# Designing a minibinder against Coq10

The target was the mitochondrial coenzyme Q-binding protein Coq10 from Schizosaccharomyces pombe.

Target sequence: MAFRCTLRRLECYRASRLMPYKPSFLFSLISNVNEYERFVPFCQKSKVTEYDPKTGYPTKADLTVGFKGLCETFDSKVVCDPVALTVLADASHHRLFRRLKTHWSIEEASRGRVRVDLEVDFEFASKLHGMMSKFVGSSVASEIIQGFVQQAKIKHKLESENEK

Starting binder: NGDDDDRERRRRLLRIYAYIILVHLVDGNMSEEEKKRKLRFAVEDLSPDTRRRMLRAMDEFLADVRASGEDLTDDDKRMVDQARRVIREVLAE

Structure prediction before any mutation:
Amino acid sequence: MAFRCTLRRLECYRASRLMPYKPSFLFSLISNVNEYERFVPFCQKSKVTEYDPKTGYPTKADLTVGFKGLCETFDSKVVCDPVALTVLADASHHRLFRRLKTHWSIEEASRGRVRVDLEVDFEFASKLHGMMSKFVGSSVASEIIQGFVQQAKIKHKLESENEK
Amino acid sequence: NGDDDDRERRRRLLRIYAYIILVHLVDGNMSEEEKKRKLRFAVEDLSPDTRRRMLRAMDEFLADVRASGEDLTDDDKRMVDQARRVIREVLAE
């Protein structure tokens, strides 16, 4: 009984985009968790709460997600790997999700193109929450990565203008 | 085709918003009256047609959850039944 409920509580959603920017530029955007509120749909506030003093990358962050007063805050451990070009976020225990993991990865694909992958893994607190996630399916990952595409475009333009 | 992409994106965003609402409507820490008040506020800026379609889709989905949720606890069943009452009351307004 309990084992069956636990197995039904796991969902994984993926999205990918090919983008015409340098891997280091894309990694700088994904690792800058303070700015997630600019591109993550329904993210009202994002705040890095701890940094690695040796690397300067985030190690903990709080994201508040919702709209019109229907909001939840997720406390996450963050691991940024500038060699593997990955950013992992793993939310602490929350009343709605036992665990919520996001995994960004960046890989060169073809000449001038870079593939950005986003994976969102949910472990739900109950069977009810797991069943309810079917309402949205993969839309969450798709909209996060679409917001990232727009943010990358904005930031790339700004960097190009500043270098002049 | 940019118009189809924009329409599809709006549909996905509205679906995500409805999911956020649904998650809060099954919250055991809010009273039924507080849920109703929050739902009215959450949907007040939607056009009447969009609001009706969203609330109906949410209620129909919860009906499916209730019908197929043989392993749901009694508390979960009660929360779904309460959420459906809240949705139906706001839909009737």

Every structure and every effect on binding described here came from a computer prediction, and none was measured.

Round 1. The binder swap R15K was predicted to leave binding about the same. Arginine had rested against the target's F135 and hydrogen-bonded to its backbone, whereas lysine only grazed F135, V136 and S139. That hydrogen bond therefore seemed dispensable here. The starting design remained the incumbent, the best so far.

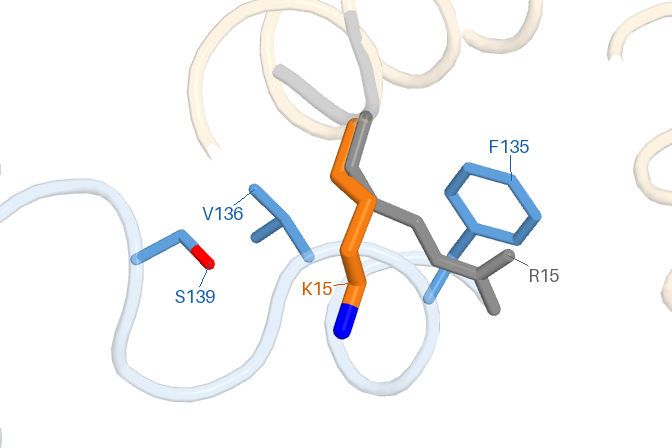
R15K beside target F135, V136 and S139, with the old side chain gray, the new one orange and target residues blue. The close-ups each come from a single predicted structure, whose polar contacts are dashed; a bond that most other predictions lack is treated as absent in the text.

Round 2. Y19F/L22M/F41Y was predicted to boost binding and became the incumbent. Without its hydroxyl, binder residue 19 kept its contacts with target M132, S133, F135 and V136 and added F124, plausibly a better match for this mostly oily pocket. M22 took over leucine's contact with target F135, while Y41 stayed against target K68 but lost a backbone hydrogen bond. No single swap could be credited.

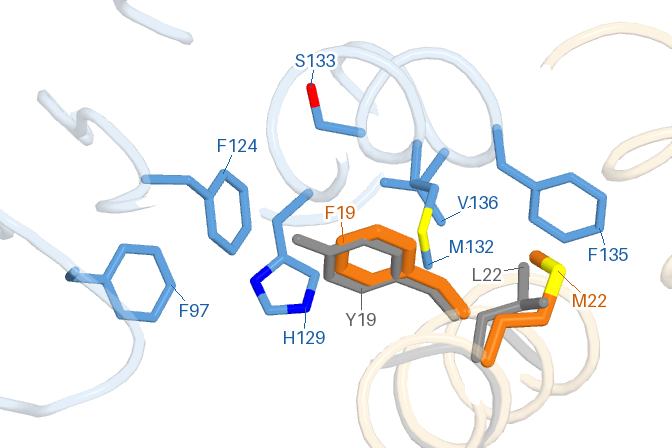
Y19F and L22M among target F124, M132, S133, F135 and V136.

Round 3. R12K/I16L/F19A was expected to hurt and was dropped. K12 preserved the salt bridge to target E143, but L16 lost isoleucine's contacts with target V140 and E143. Alanine at 19 hardly reached the pocket that phenylalanine had filled. The loss of nonpolar contact at these two positions was the likely cost.

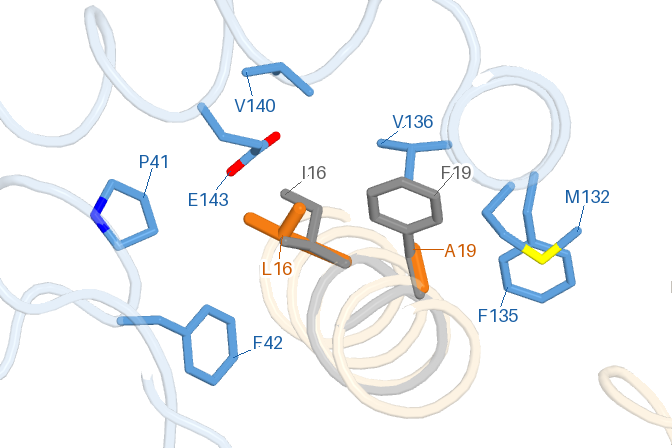
I16L and F19A with target F42, M132, F135, V136, V140 and E143.

Round 4. With H24M/V26F/A42E, predicted binding hardly moved, and the incumbent stayed. M24 kept histidine's contact with target L70 but lost E72, and F26 touched target L128 and M132 just as valine had. The binder's E42 reached target L70 and hydrogen-bonded to the target backbone at G69, for no net benefit.

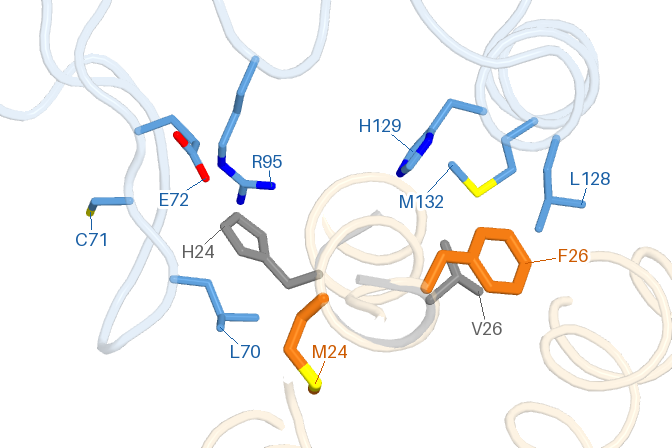
V26F and H24M near target L70, E72, L128 and M132.

Round 5. R15V/Y17M/F19L was predicted to diminish binding slightly and was set aside. V15 gave up the hydrogen bond to target F135 while lying against F135 and V136, and M17 retained tyrosine's partners, target F42 and F67. L19 held on to target M132 and V136 but lost F124, S133 and F135, suggesting that leucine filled the pocket less completely than a ring.

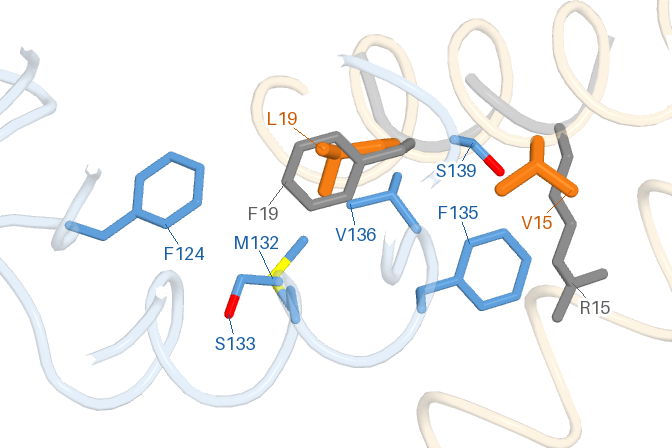
F19L and R15V with target F124, M132, F135 and V136.

Round 6. Y17N/I20K/V23N was expected to hurt badly, so the incumbent stood. Binder positions 17 and 20 both lost contact with target F42, and position 23 left target L96 and H129 for M132. Polar and charged groups are costly to remove from water, so placing three along this largely hydrophobic face probably drove the decline.

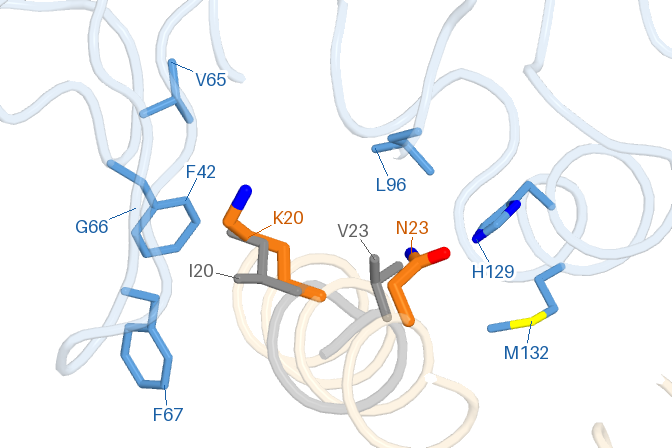
I20K and V23N near target F42, G66, F67, L96, H129 and M132.

Round 7. A18G/V23R/F61H was expected to help, and all three swaps entered the incumbent. H61 kept phenylalanine's contacts with target M132 and F135, added K134, and hydrogen-bonded to the backbone of M131 and M132, which a phenyl ring cannot do. R23 formed a salt bridge with target E72 but also sat near the target's positively charged R95. G18 largely gave up alanine's contact with target F135.

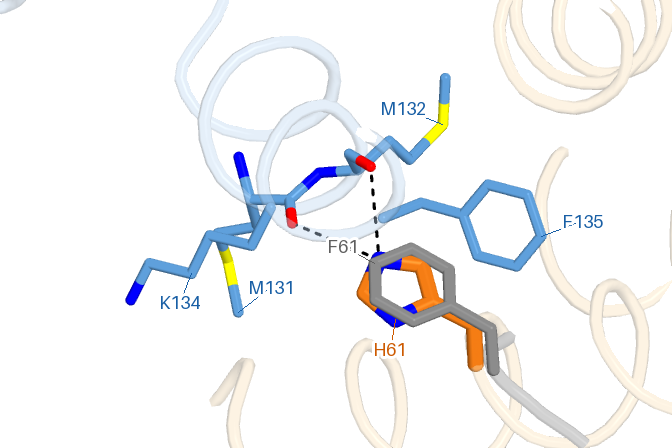
F61H beside target M131, M132, K134 and F135.

Round 8. Y17I/A57V/M58W made no appreciable difference to predicted binding and was not kept. I17 still lay against target F42 and F67, and binder positions 57 and 58 still touched target F135. Extra bulk around that ring appeared to offer little.

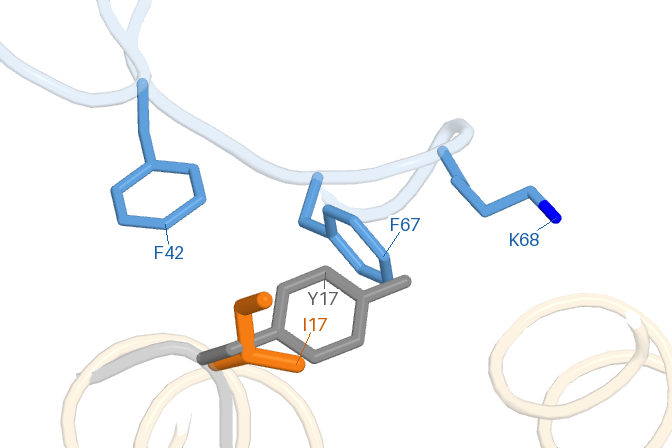
Y17I with target F42, F67 and K68.

Round 9. The prediction for R15K/Y17R/D27N was essentially neutral, leaving the incumbent in place. K15 touched target F135 and V136 without arginine's hydrogen bond, and binder position 27 had no consistent partner before or after. R17 maintained contact with target F42 and F67, perhaps because its long side chain could stand in for the ring.

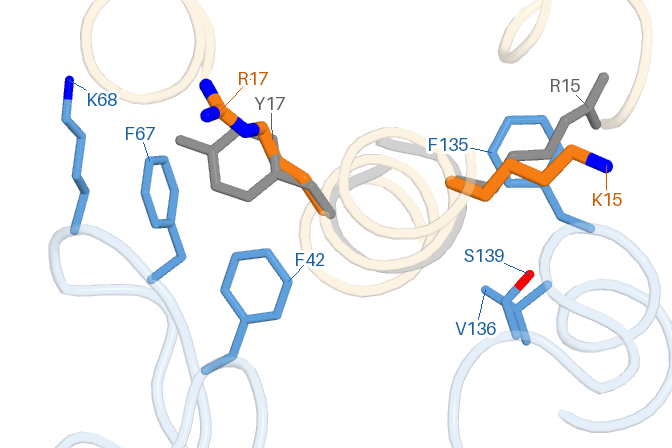
R15K and Y17R near target F42, F67, F135 and V136.

Round 10. V26Y alone was predicted to diminish binding sharply and was discarded. Valine had touched target L128 and M132, whereas tyrosine touched L128 and H129, and the binder's L62 also lost M132. Because phenylalanine had been tolerated here in round 4, albeit with other swaps, size alone seemed an unlikely cause. The added hydroxyl may have been hard to accommodate.

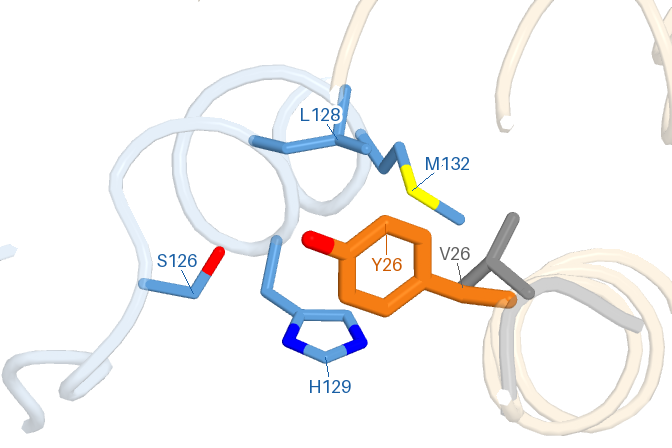
V26Y beside target S126, L128, H129 and M132.

Round 11. L13H/Y41Q/M58V was expected neither to help nor to hurt, and the incumbent carried on. Binder position 13 shifted from target P41 and E143 to F42, while V58 still reached target F135. Q41 lost the ring's packing against target K68 but kept the backbone hydrogen bond, which needs no particular side chain.

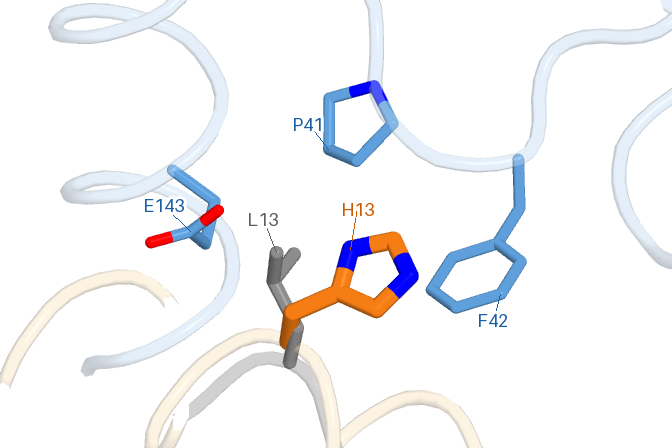
L13H with target P41, F42 and E143.

Round 12. R23V, a return to the starting residue, was predicted to boost binding and gave a new incumbent. Valine sacrificed the salt bridge to target E72 but removed the charge near R95 and nestled against L96 and M132. A compact nonpolar group apparently suited this spot better. By implication, the gain in round 7 had come from A18G, F61H or both.

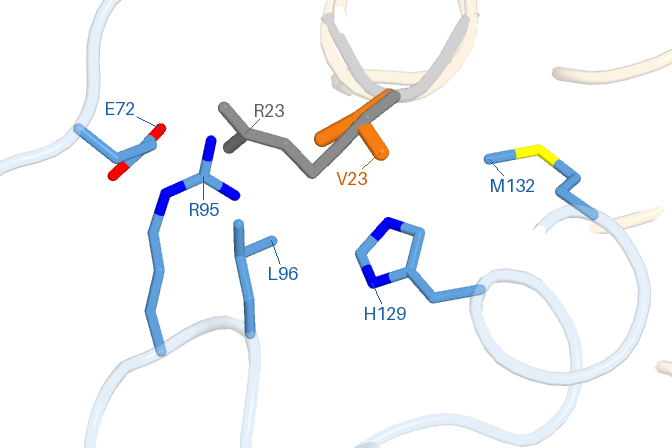
R23V among target E72, R95, L96, H129 and M132.

Round 13. Y17V/G18V/H61F was expected to hurt severely and went no further. V17 kept target F42 and F67, and V18 pressed against target F135. F61 lost histidine's contact with target K134 and its hydrogen bonds to the backbone of M131, M132 and F135. Those missing bonds were a plausible cause, though crowding at binder position 18 could also have contributed.

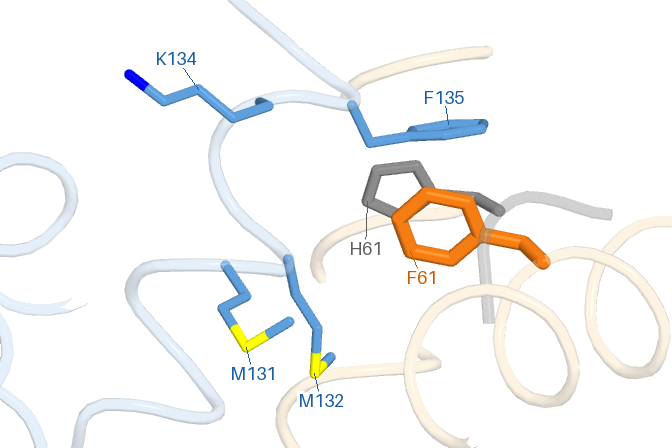
H61F next to target M131, M132, K134 and F135.

Round 14. I16W/A57L/G69M was predicted to diminish binding, and the incumbent was retained. W16 added target P41 and I144 to isoleucine's contacts with F42, V140 and E143. L57 stayed on target F135, while the binder's M69 found no lasting partner. The contacts did not explain the decline.

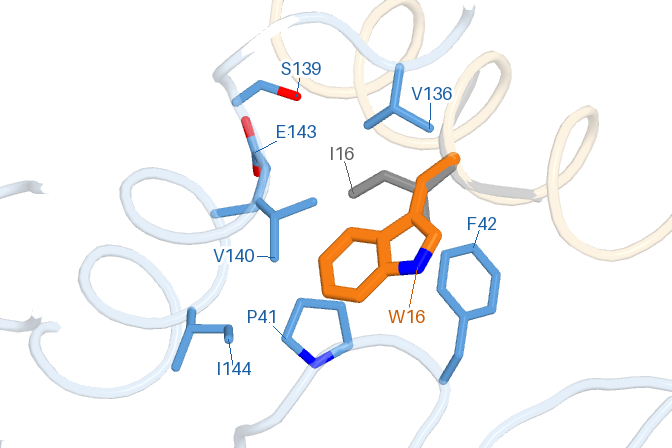
I16W among target P41, F42, V140, E143 and I144.

Round 15. R15L/A42Q/L62W was expected to hurt greatly and was rejected. Q42 gained hydrogen bonds to the target backbone at F67, G69 and L70. However, L15 lost target F135, W62 only brushed target M132, and the binder's I20 and I21 lost target G66 and L70, respectively. Since other replacements at 15 had cost little, the bulky tryptophan may have disturbed the fit, but it was never tested alone.

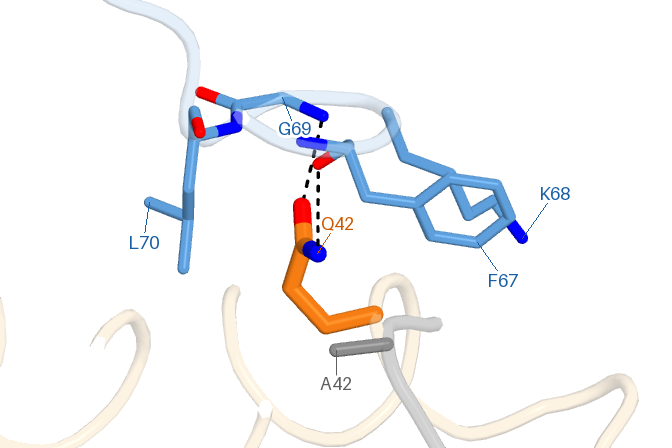
A42Q beside target F67, K68, G69 and L70.

The best design overall was the incumbent from round 12, which carried A18G/Y19F/L22M/F41Y/F61H. It was predicted to bind far better than the start, with a confidently modelled interface.

Final binder: NGDDDDRERRRRLLRIYGFIIMVHLVDGNMSEEEKKRKLRYAVEDLSPDTRRRMLRAMDEHLADVRASGEDLTDDDKRMVDQARRVIREVLAE

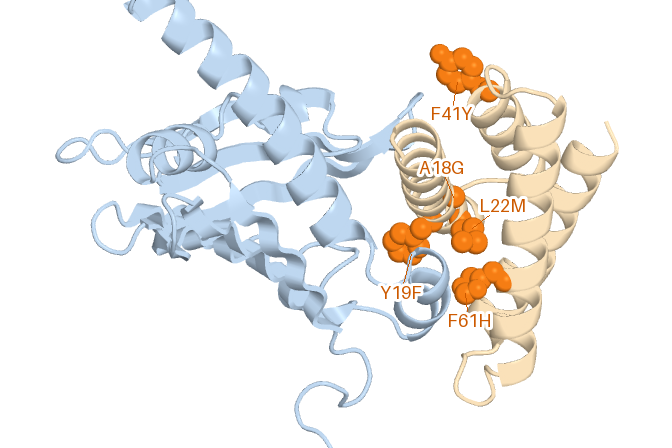
The whole final complex, with the target pale blue, the binder pale orange and side chains that differ from the start as orange spheres.

For this target, the predictions favored a mostly hydrophobic face on the binder's first helix. I16, Y17 and I20 gathered around target F42, F19 filled the pocket by target F124, M132 and V136, and M22 lay against target M132 and F135. Compact valines at 23 and 26 met target L96 and L128, respectively. On the third helix, the favored design had a histidine at 61 that could both pack and hydrogen-bond to the target backbone, accompanied by glycine at binder position 18. Salt bridges completed the interface, linking R9 and R12 to target E143, E44 and D45 to target K68, and D71 to target K127.

Binder positions 15, 17, 41 and 58 accepted varied side chains. The clearest things to avoid, each isolated by a single swap, were tyrosine at 26 and arginine at 23. With less certainty, because the swaps came in groups, the predictions also disfavored shrinking F19, making 20 and 23 polar, losing H61 while enlarging 18, and putting tryptophan at 16 or 62.